Interviewer: How does a nanobody grip a surface that mixes greasy side chains with exposed backbone and charges of both signs? That is the problem posed by this site on a DUF4258 domain-containing protein from a Candidatus Woesearchaeota archaeon.

The target is: MKVPWNIHSVTLSATKHFAIDYMRPWSWDFNDLREAIARAYKITKEGKEKYEIYVQKRGYKKIIAAYYDTEKQLLCITGSQGGKRT

The starting nanobody, numbered sequentially, is: QVQLQESGGGLVQAGGSLRLSCAASGQTSSVDLYGWFRQAPGKEREFVALIITRSGGTYYADSVQGRFTISRDNAETTVYLQMNSLKPEDTAVYYCAAERLLTESRRYGDDYWGQGTQVTVSS

Designer: All structures and binding outcomes here are computed, not measured. The binder's CDR2 lies against the target's strand residues Y67, L75 and I77, while CDR3 runs past S13 to K16 and reaches the helical F30 and R34.

Interviewer: Do L102P and R107Y, in CDR3, strengthen, weaken or preserve binding?

Designer: They preserve it, by this estimate, so the start remains the working design. Proline has no amide hydrogen and loses the backbone hydrogen bond to target A14, but packs against A14 and F30. Position 107 only grazes F30 either way.

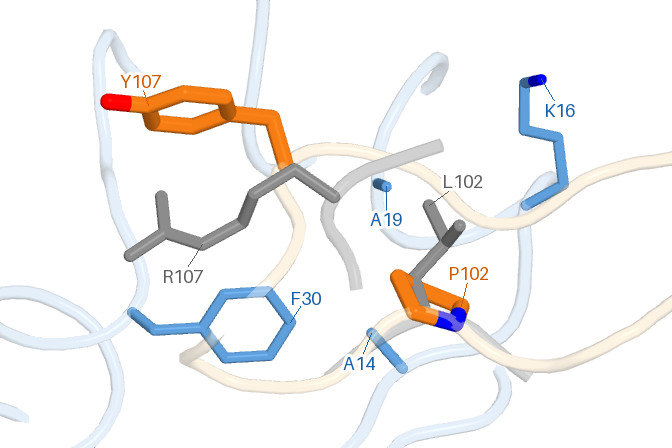
L102P and R107Y by target A14, K16, A19 and F30, with old side chains gray, new ones orange and target residues blue. Throughout, dashed lines are the polar contacts of just the one model drawn; the text goes by what most predictions agree on, which may be fewer bonds.

Interviewer: How would you classify Y59V in CDR2 with T103L in CDR3?

Designer: As affinity-reducing in the prediction, with no reliable pose. Y59 lies against target K50, Y67 and I77 and hydrogen-bonds to the A66 backbone. Valine probably cannot span that patch, though T103L, at target S13, may share the blame.

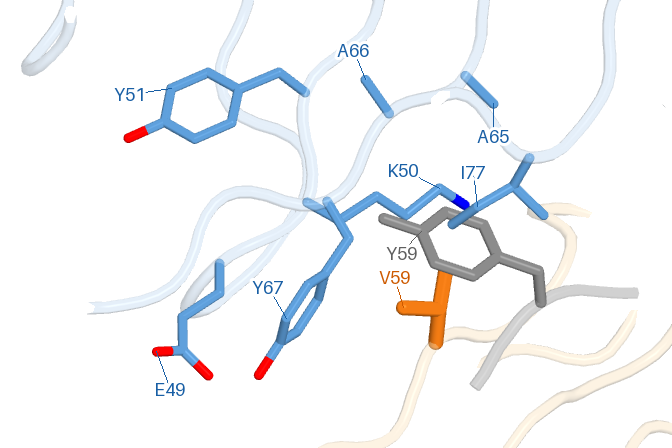
Y59V amid target residues including K50, A66, Y67 and I77.

Interviewer: Does S55I, in CDR2, outperform the working design?

Designer: No, predicted binding is on par. A hydrogen bond to target Y67 gives way to packing against it, apparently an even trade.

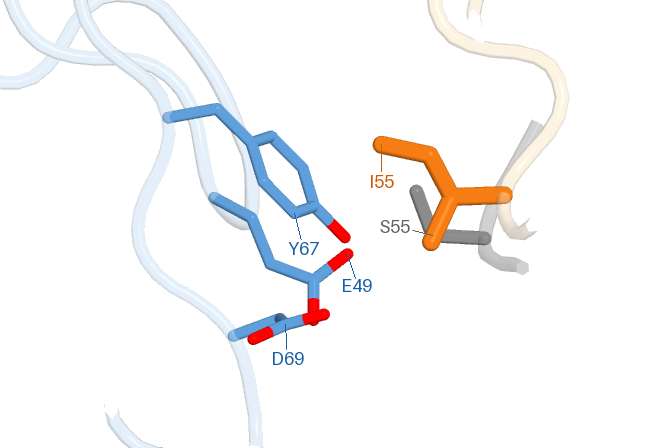
S55I beside target E49, Y67 and D69.

Interviewer: What is your estimate for I52T in CDR2 with E99T in CDR3?

Designer: Much weaker predicted binding, and no trustworthy pose. I52 covers target Y67 and L75, while E99 rests against K16 and hydrogen-bonds to its backbone. Threonine is less greasy than one and shorter than the other, so either swap could be responsible.

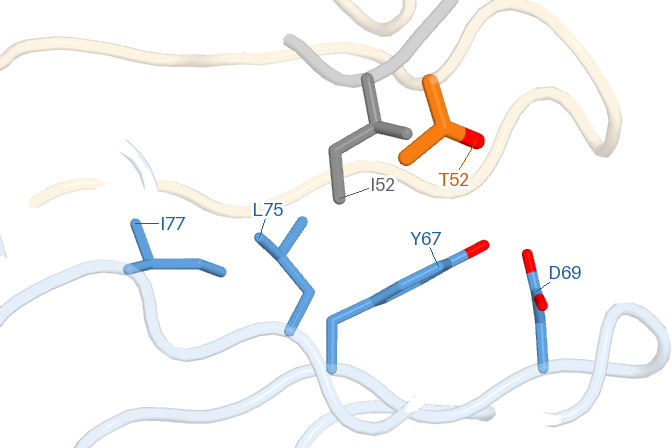
I52T near target Y67, D69, L75 and I77.

Interviewer: Where would you place E104Y, in CDR3?

Designer: Neutral, as modelled. Tyrosine keeps the contact with target F30 and gives up the salt bridge to R34, suggesting that this charge pair is dispensable.

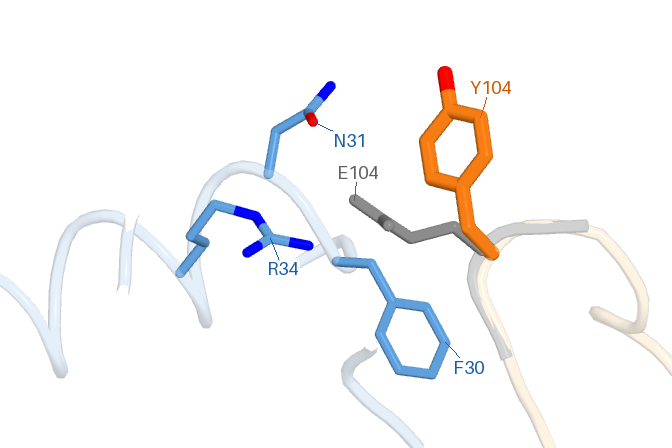
E104Y by target F30, N31 and R34.

Interviewer: Does G109E, in the same loop, beat the working design?

Designer: No, it is predicted to match it. Glutamate, like glycine, merely brushes target K16, and no salt bridge forms.

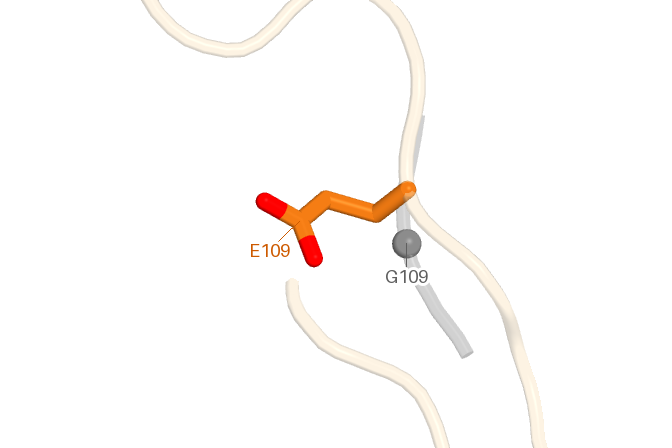
G109E, with no target residue near enough to draw.

Interviewer: Does S55E strengthen, weaken or preserve binding?

Designer: It preserves it, by this estimate. Glutamate replaces the hydrogen bond to target Y67 with packing and bonds to T70, but repulsion from nearby E49 may cancel any benefit.

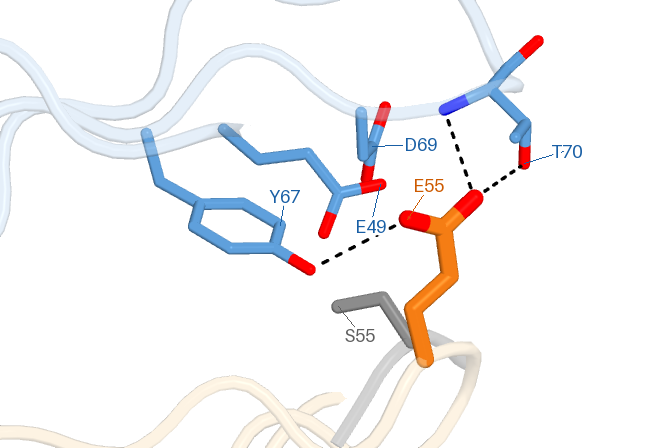
S55E among target E49, Y67, D69 and T70.

Interviewer: How do you classify E99D with D111H, both in CDR3?

Designer: Neutral in the prediction, so we still hold the starting sequence. Both positions face target K16. The shorter D99 keeps the hydrogen bond to its backbone but loses the packing, while H111 keeps the packing but loses the salt bridge.

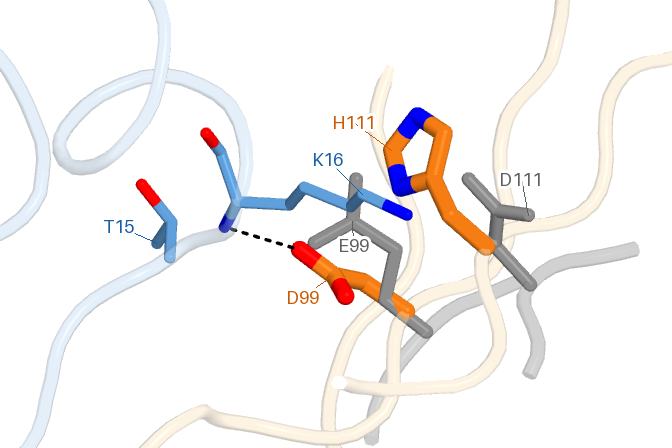
E99D and D111H beside target T15 and K16.

Interviewer: Does I52L with S55N outperform the working design?

Designer: Yes, it is predicted to bind better and becomes the working design. Leucine covers target Y67 and L75, as isoleucine does. Asparagine trades serine's hydrogen bond to Y67 for packing and donates one to E49, plausibly suiting that acidic neighbor. This step cannot divide the credit.

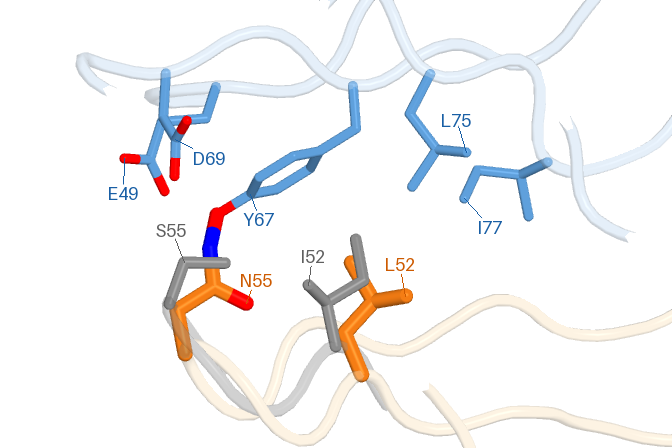
I52L and S55N with target E49, Y67, D69, L75 and I77.

Interviewer: What do you estimate for L33R in CDR1 with R54T in CDR2?

Designer: Far weaker binding is predicted, without a dependable pose. L33 rests on target T15, and R54 forms a salt bridge with D69 and lies against E71. The pair removes a positive charge from an acidic loop and adds one near K16, and either could hurt.

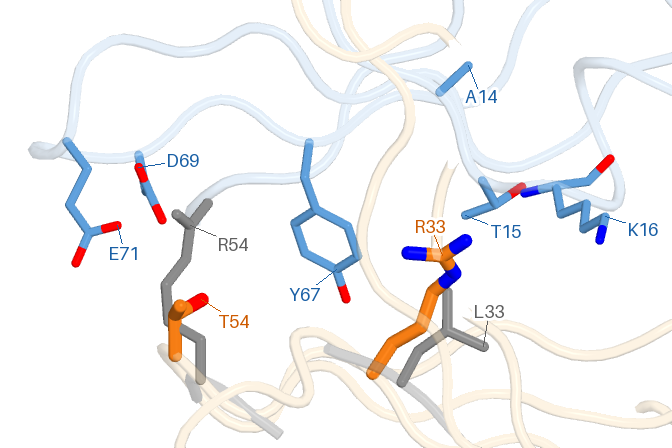
R54T and L33R with target residues including T15, K16, D69 and E71.

Interviewer: And how would you class L33Y with L101V in CDR3?

Designer: Affinity-enhancing, as computed, and both are carried forward. Tyrosine keeps the packing on target T15 and adds a hydrogen bond to the K16 backbone, which leucine's side chain cannot make. The smaller V101 leaves T15, touches S13 and stays on L75. Elsewhere, binder L52 loses L75, and Y59 loses Y67 and its bond to A66, so the gain may reflect a broader resettling.

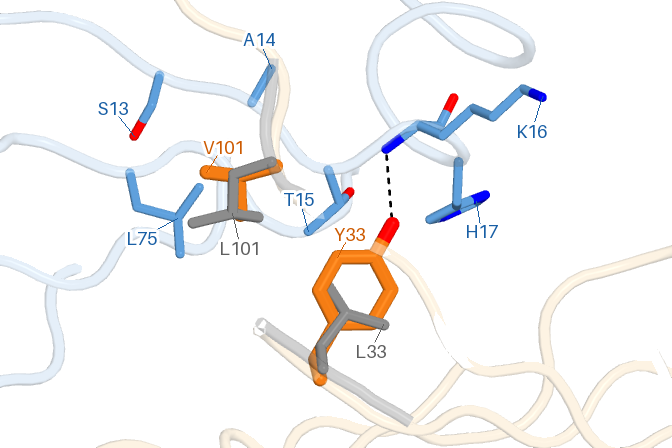
L101V and L33Y along target S13 to H17, with L75.

Interviewer: Does S105G, in CDR3, do better than the working design?

Designer: Yes, in the prediction, and it is kept. Neither residue steadily touches the target, but binder E104 gains a backbone-to-backbone hydrogen bond with target L12, and G109's backbone bonds to K16, while R107 leaves F30. Glycine's flexibility probably lets the loop settle against the target.

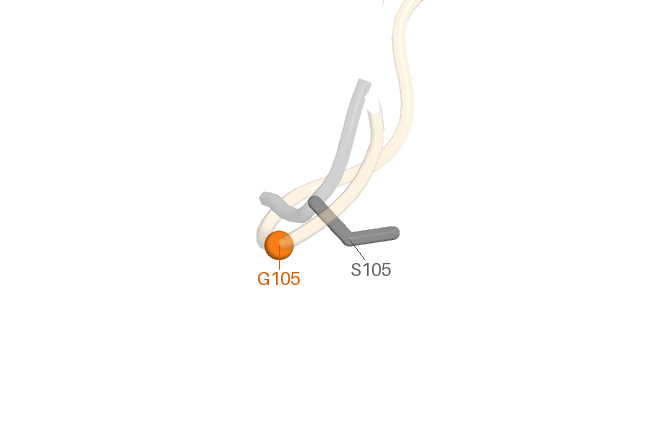
S105G, with no target residue near enough to draw.

Interviewer: What is the estimate for Y34F in CDR1 with G109P?

Designer: Predicted binding is preserved, and neither is kept. Position 34 makes no lasting target contact. Proline loses the backbone bond to target K16, but binder Y108 now leans on that lysine, perhaps compensating.

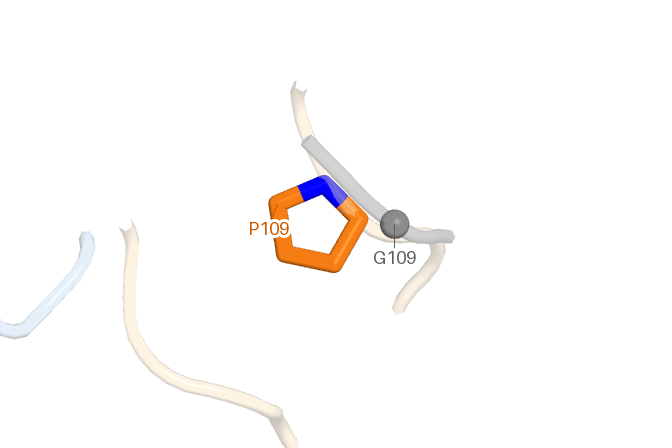
G109P, with no target residue in drawing range.

Interviewer: How would you classify the reversal L52I?

Designer: Affinity-reducing, as modelled, so leucine stays. It packs against target Y67, whereas isoleucine here only skims L75 and I77, and new hydrogen bonds elsewhere do not compensate. The two are isomers, so branching nearer the backbone seems to fit less well in this design.

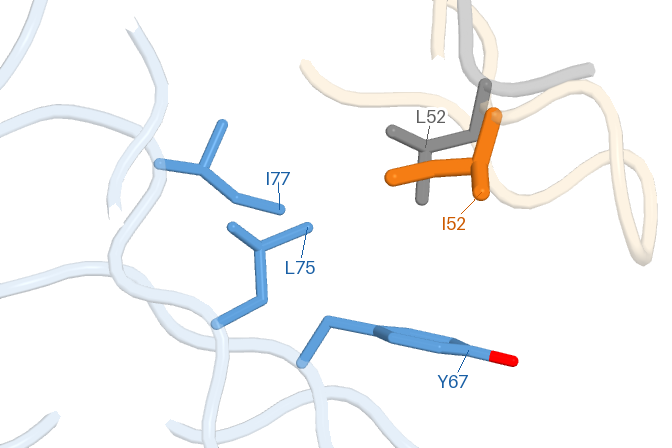
L52I against target Y67, L75 and I77.

Interviewer: Does R107P with G109P outperform the working design?

Designer: No, predicted binding is level. Position 107 has no stable contact either way, and again the backbone bond from 109 to target K16 disappears as binder Y108 moves against it.

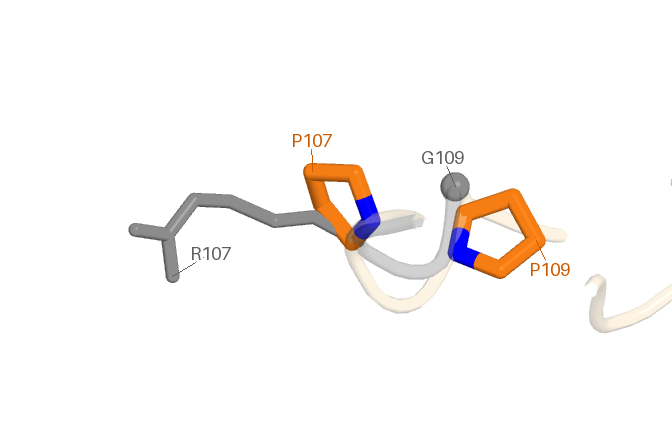
G109P and R107P, with no target residue near enough to draw.

Interviewer: Does L102F strengthen, weaken or preserve binding?

Designer: It weakens it, by this estimate. The backbone bond to target A14 survives, but the ring lies on A19 and F30 instead of K16, and binder G109 loses its bond to K16. The extra bulk may disturb the loop's fit.

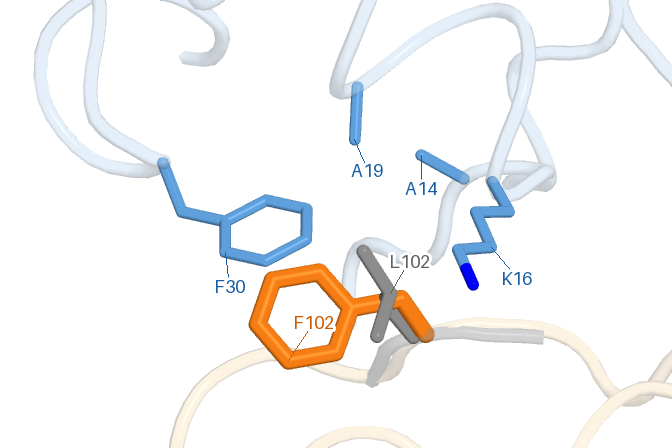
L102F among target A14, K16, A19 and F30.

Interviewer: How do you class T28I in CDR1 with R107P?

Designer: Predicted neutral, and not kept. Neither position holds a steady target contact before or after.

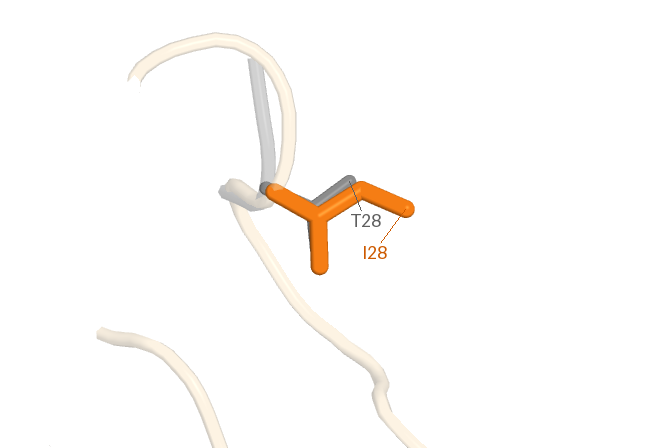
T28I, with no target residue in drawing range.

Interviewer: Which design comes out best overall?

Designer: The one carrying L33Y, I52L, S55N, L101V and S105G, predicted to bind far better than the start, with a confidently modelled interface.

Its sequence is: QVQLQESGGGLVQAGGSLRLSCAASGQTSSVDYYGWFRQAPGKEREFVALILTRNGGTYYADSVQGRFTISRDNAETTVYLQMNSLKPEDTAVYYCAAERVLTEGRRYGDDYWGQGTQVTVSS

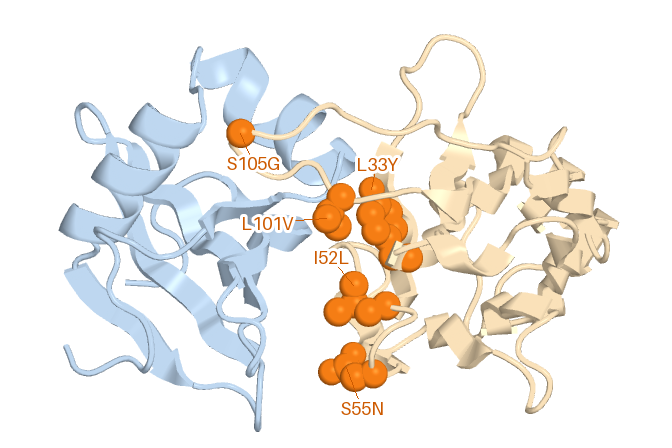
The final complex, with the target pale blue, the binder pale orange and side chains that differ from the start as orange spheres.

Interviewer: What does this target want from a binder?

Designer: The predictions favor nonpolar cover for the target's strands, with binder L52 on Y67, L50 and Y59 on I77, and V101 on L75. At the acidic edge, they favor a positive R54 facing D69 and E71 and a neutral hydrogen-bond donor, N55, facing E49. Binder Y33 packs on target T15 and bonds to the K16 backbone, while framework F37 and F47 cover H17. In CDR3, a flexible G105 appears to help the backbone at 102 and 104 pair with target A14 and L12. The salt bridges from binder 104 and 111 look replaceable, and 28, 34, 107 and 109 tolerate the swaps tried.

The predictions disfavor phenylalanine at 102 and, in the final setting, isoleucine at 52. They also argue against Y59V with T103L, and especially I52T with E99T or L33R with R54T, although the damage cannot be assigned within those pairs.